Minibinder variants against an IstB-like ATP-binding protein

The target was an IstB-like ATP-binding domain-containing protein from Eubacteriales.

Target sequence: MDKCKDSVERVYLPSDINATLSSLDFIREGLNVCILGPSDSGKSYLAKALGIQACLNYRAMYHHCEEFLETMVALKQADYSKYQKKIRFYLKLDLLILDDFLLHTITDEREIKVLFEVMEKRSELSRCTIVCSQREPNSWASMILNDEVSANAILKRATKHYTVVIQPRN

Starting binder sequence: GEPEYLVTKKELIKMIKDPEAIEITVKKSGGKLTPEESKKYMRKILSGKFNKLSEKEKKAVIEFMKILSKAVKEYRKLQAARKSQ

All structures were predicted, and every binding outcome was inferred from them rather than measured.

The first variant carried V7I, at a binder loop position where valine only grazed target C55. With V7I in place, predicted binding was weaker than for the starting design, which remained the baseline. The variant could not be placed on the target with confidence, and valine's slight contact did little to explain the loss.

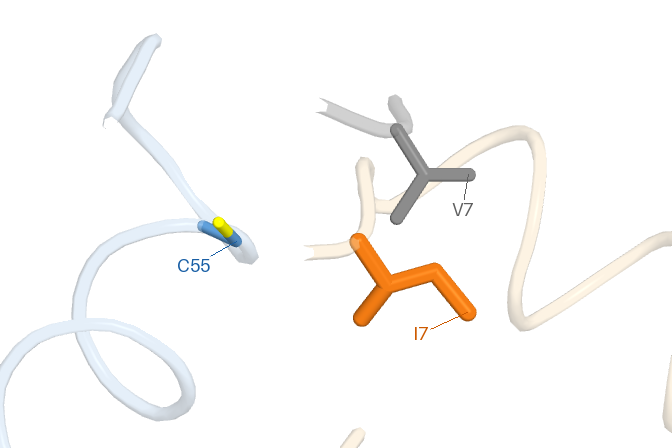
Binder mutation V7I beside target C55, with the old side chain in gray, the new one in orange and the target in blue. Each close-up shows one of several predicted models, with close polar atoms joined by dashes; the discussion ignores those that don't recur across predictions.

Y5E replaced a binder loop tyrosine that lay against target K48 and Y62. The mutation made predicted binding weaker and was dropped. No reliable bound arrangement emerged. Glutamate could in principle pair with the lysine, but it probably could not replace the packing surface of an aromatic ring.

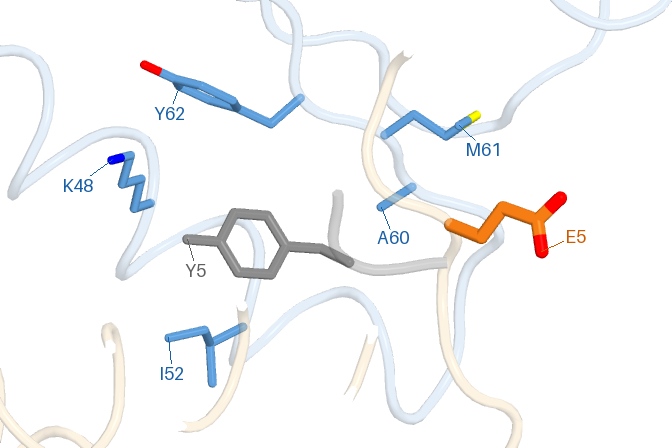
The Y5E variant laid onto the baseline pose, with target K48, I52, A60, M61 and Y62.

E4I changed the neighboring loop residue, a glutamate that rested on Y62 in a target strand and shared a backbone hydrogen bond with it. Of the two designs, the better predicted binder was by far the variant, which became the baseline. Binder I4 kept both interactions and also packed against target K48. The site seemed to suit a nonpolar side chain able to cover both the tyrosine ring and the lysine's hydrocarbon stem. Isoleucine's preference for an extended backbone may also have supported the pairing with the strand.

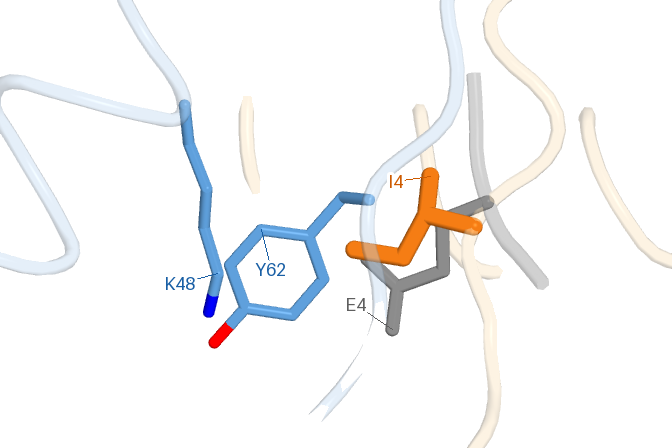
Binder mutation E4I with target K48 and Y62.

I62W altered the binder's fourth helix, where isoleucine sat against Y45, K48 and I52 along a target helix. With tryptophan there, modelled binding was far weaker than for the baseline, so isoleucine stayed. The prediction gave no dependable complex. The large indole was probably too bulky for the space between the two helices.

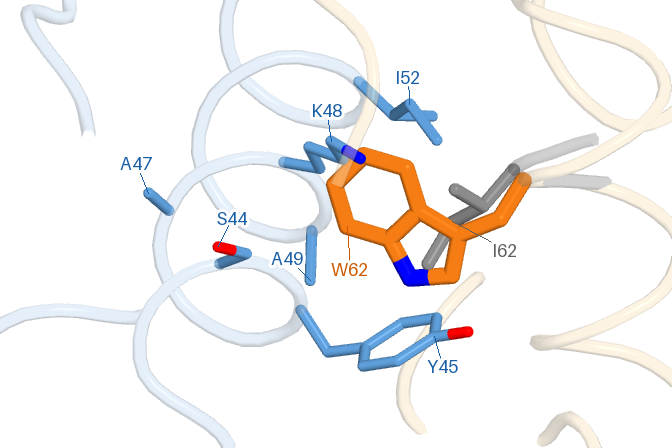
The I62W variant superimposed on the baseline pose, with target residues including Y45, K48 and I52.

V7F returned to the binder valine that brushed target C55. It weakened predicted binding and was not kept. Binder F7 did pack against that cysteine, but two hydrogen bonds disappeared, one from the binder G1 backbone to target E67 and one between the backbones of binder L6 and target A60. Both larger replacements for valine had fared worse, suggesting that extra bulk here pulled the surrounding segment out of position.

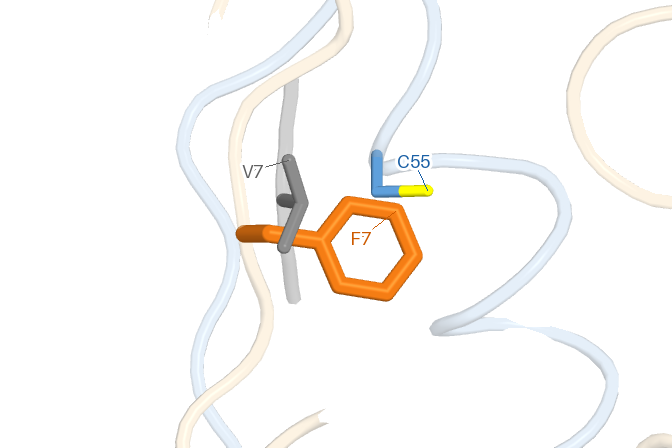
Binder mutation V7F next to target C55.

P3F replaced a binder loop proline that touched M61 and H63 on the target strand. Between this variant and the baseline, the predictions favored the baseline by a wide margin, and proline was retained. The variant's position on the target was uncertain. A phenyl ring may have been too large to let this end of the binder lie along the strand.

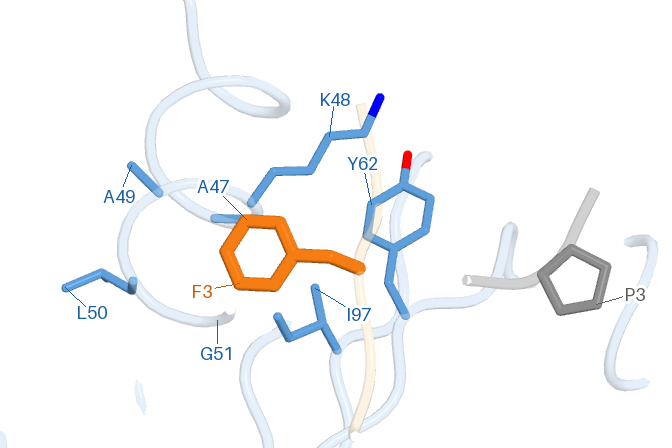
The P3F variant laid onto the baseline pose, with target residues including K48, G51, Y62 and I97.

K9M changed a lysine in the binder's first helix that leaned on target L56 and made a backbone hydrogen bond with target C55. With methionine in place, computed binding was far weaker, and the baseline stood. No confident placement was found. Methionine offers similar length and the same backbone, so the loss pointed to a role for lysine's charged, hydrogen-bonding tip, although the contacts showed no partner for it.

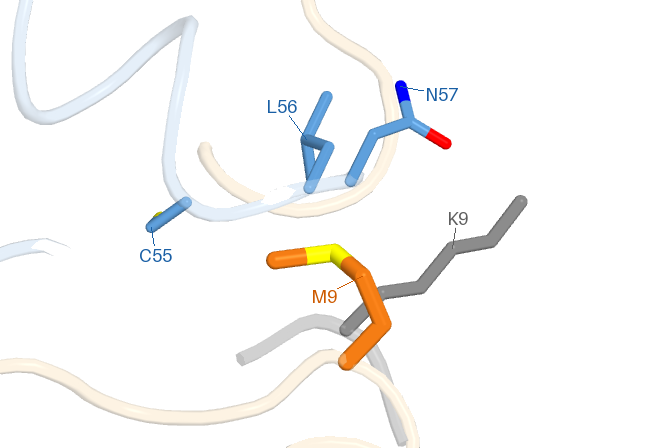
The K9M variant overlaid on the baseline pose, with target C55, L56 and N57.

K9R exchanged the same lysine, beside target C55 and L56, for arginine. This made predicted binding stronger, and K9R joined E4I in the baseline. Binder R9 still packed against target L56 and now also hydrogen-bonded to its backbone. Carbonyl groups are often exposed near the end of a helix, and the guanidinium group was probably well suited to reaching one.

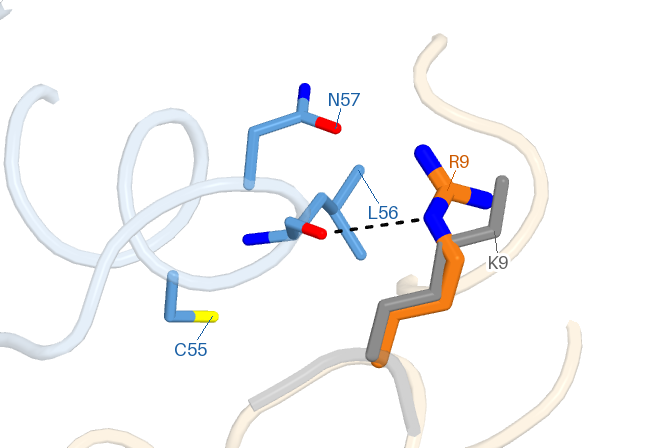
Binder mutation K9R with target C55, L56 and N57.

N51Q lengthened a binder loop asparagine that hydrogen-bonded to target Q53. Of the two, the baseline was the better predicted binder, and it was kept. Binder Q51 preserved that bond, added one to the backbone of target S22 and packed against both residues, while binder V61 gained contact with target I52. These added contacts did not explain the result, though fixing a longer, more flexible side chain in place may have carried a cost.

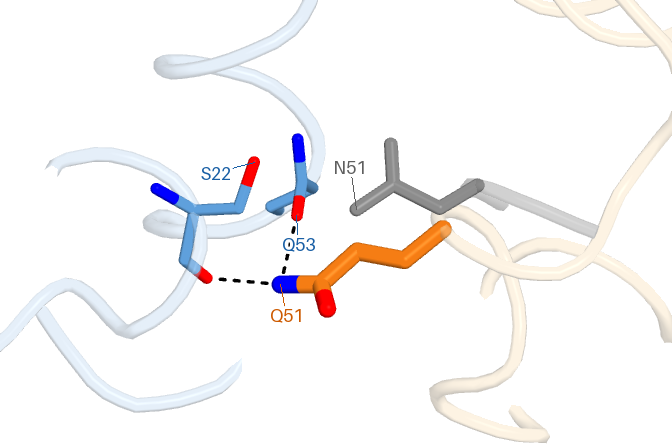
Binder mutation N51Q with target S22 and Q53.

L6F changed a binder loop leucine that touched target G51, A60 and M61 and paired its backbone with that of A60. With L6F in place, predicted binding was far stronger than for the baseline, and the mutation was carried forward. Binder F6 kept those interactions and also reached target I52, Y62 and I97. The ring appeared to fill a hydrophobic pocket between the target's helix and strands more completely, in space left open by the glycine. Contacts from the binder's fourth helix shifted too: K58 met target Y45, and V61 took over from I62 against target I52.

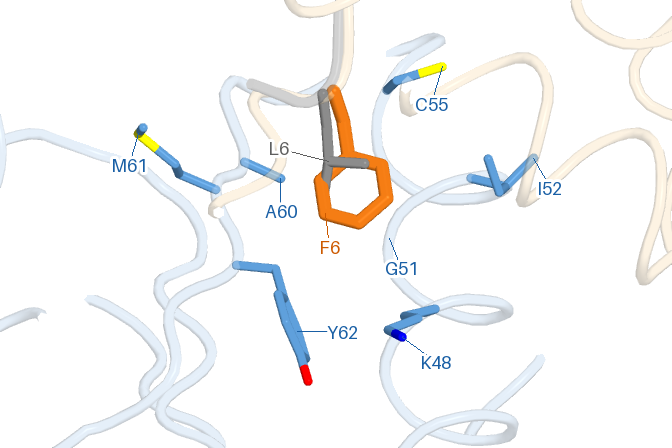
Binder mutation L6F among target K48, G51, I52, C55, A60, M61 and Y62.

P3S revisited the binder proline, which now rested on target H63. It made no appreciable difference to predicted binding and was not adopted. Binder S3 hydrogen-bonded to that histidine, and binder E2 gained a salt bridge with target K48 and contact with target Y62. Taken with P3F, this suggested that small size mattered more here than the proline ring itself.

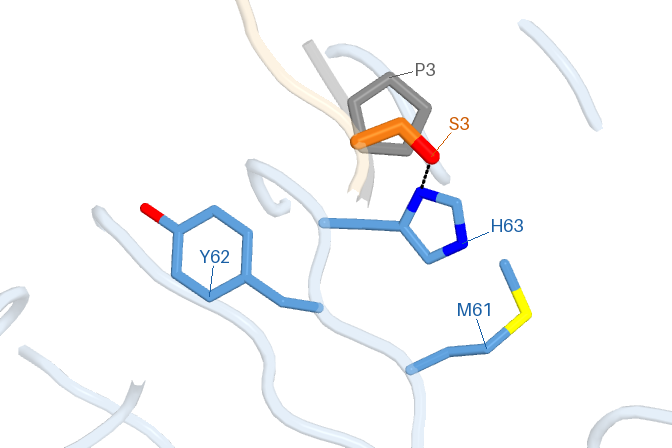
Binder mutation P3S with target M61, Y62 and H63.

R9V replaced the binder arginine that packed against target L56 and hydrogen-bonded to the backbones of target C55 and L56. The better predicted binder of the pair was by far the baseline, so arginine stayed. Valine kept the packing and the backbone bond to target C55 but lost the hydrogen bond to L56. Binder F6 also lost touch with target I97, and binder F50 with target Q53, although binder I62 regained target I52. Both nonpolar replacements at this position had done badly, which implied a need for a long side chain with a positive, hydrogen-donating end.

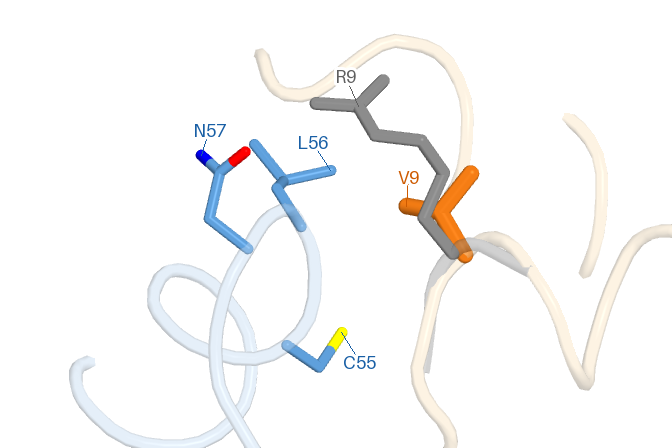
Binder mutation R9V with target C55, L56 and N57.

N51S shortened the binder asparagine that hydrogen-bonded to target Q53. With serine there, expected binding was about the same, and the baseline was unchanged. Binder S51 hardly reached the glutamine, so the hydrogen bond probably contributed little. The position seemed to tolerate a shorter side chain more readily than a longer one.

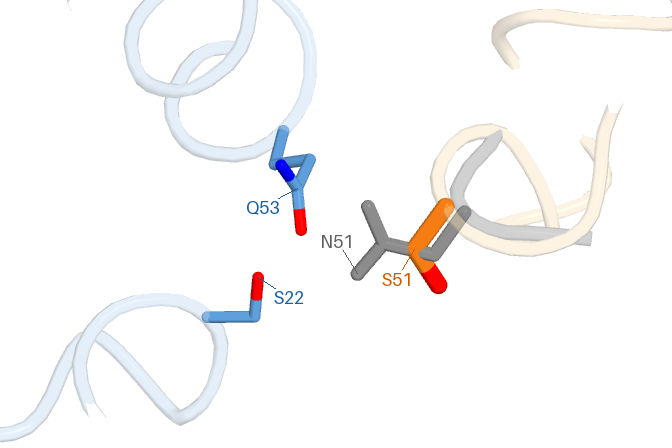
Binder mutation N51S with target S22 and Q53.

K66E reversed the charge of a lysine in the binder's fourth helix that sat near the likewise positive target K48. The mutation left predicted binding essentially unchanged and was not carried forward. Binder E66 formed a salt bridge with that target lysine. Water may have screened both the old repulsion and the new attraction, leaving little to gain.

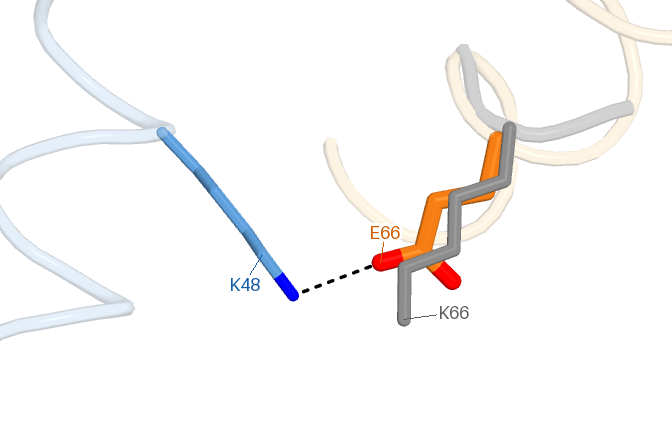
Binder mutation K66E beside target K48.

G1H added a side chain to the binder's first residue, whose backbone hydrogen-bonded to target E67. Neither the variant nor the baseline was clearly the better predicted binder, so glycine remained. Binder H1 kept the bond, made another to target E67 and packed against target H64 and E67, while binder P3 picked up target M61. Contacts at a mobile chain end may have repaid only the cost of ordering it.

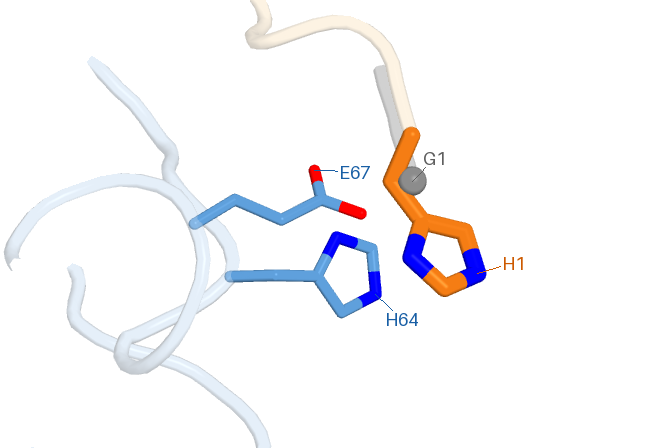
Binder mutation G1H with target H64 and E67.

The best design overall combined E4I, L6F and K9R. It was predicted to bind far better than the starting design, and its interface was modelled with confidence.

Final binder sequence: GEPIYFVTRKELIKMIKDPEAIEITVKKSGGKLTPEESKKYMRKILSGKFNKLSEKEKKAVIEFMKILSKAVKEYRKLQAARKSQ

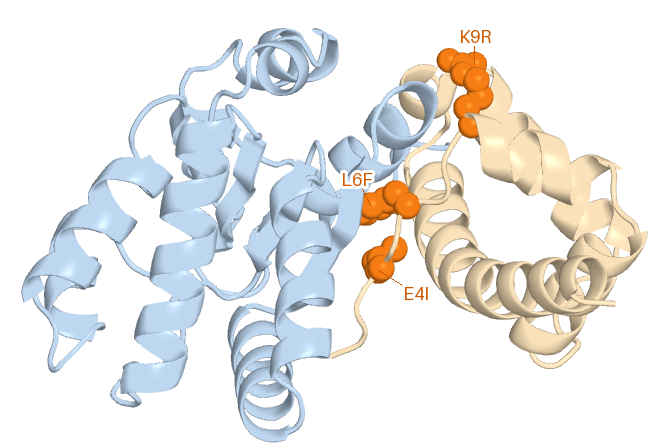
The whole final complex, with the target in pale blue, the binder in pale orange and the binder side chains I4, F6 and R9 as orange spheres.

The predictions favored a binder that laid an extended segment along the target strand, with backbone hydrogen bonds to target A60 and Y62. The largest gains came from a branched hydrophobic residue at binder position 4, against target K48 and Y62, and an aromatic ring at binder position 6, in the pocket around target G51, I52 and I97. Binder position 9 did best with arginine reaching the backbone of target L56, and position 5 did better with tyrosine than glutamate. Binder F50, V61, I62 and M65 formed a hydrophobic face over the target helix from Y45 to Q53, although only I62 among them was varied.

The predictions disfavored added bulk at binder positions 3, 7 and 62, a longer side chain at 51, and nonpolar residues at 9. Extra polar contacts from binder positions 1, 3 and 66 brought no clear benefit. What they favored against this target was snug hydrophobic packing, intact backbone pairing and a positive hydrogen-bond donor at the end of the target helix.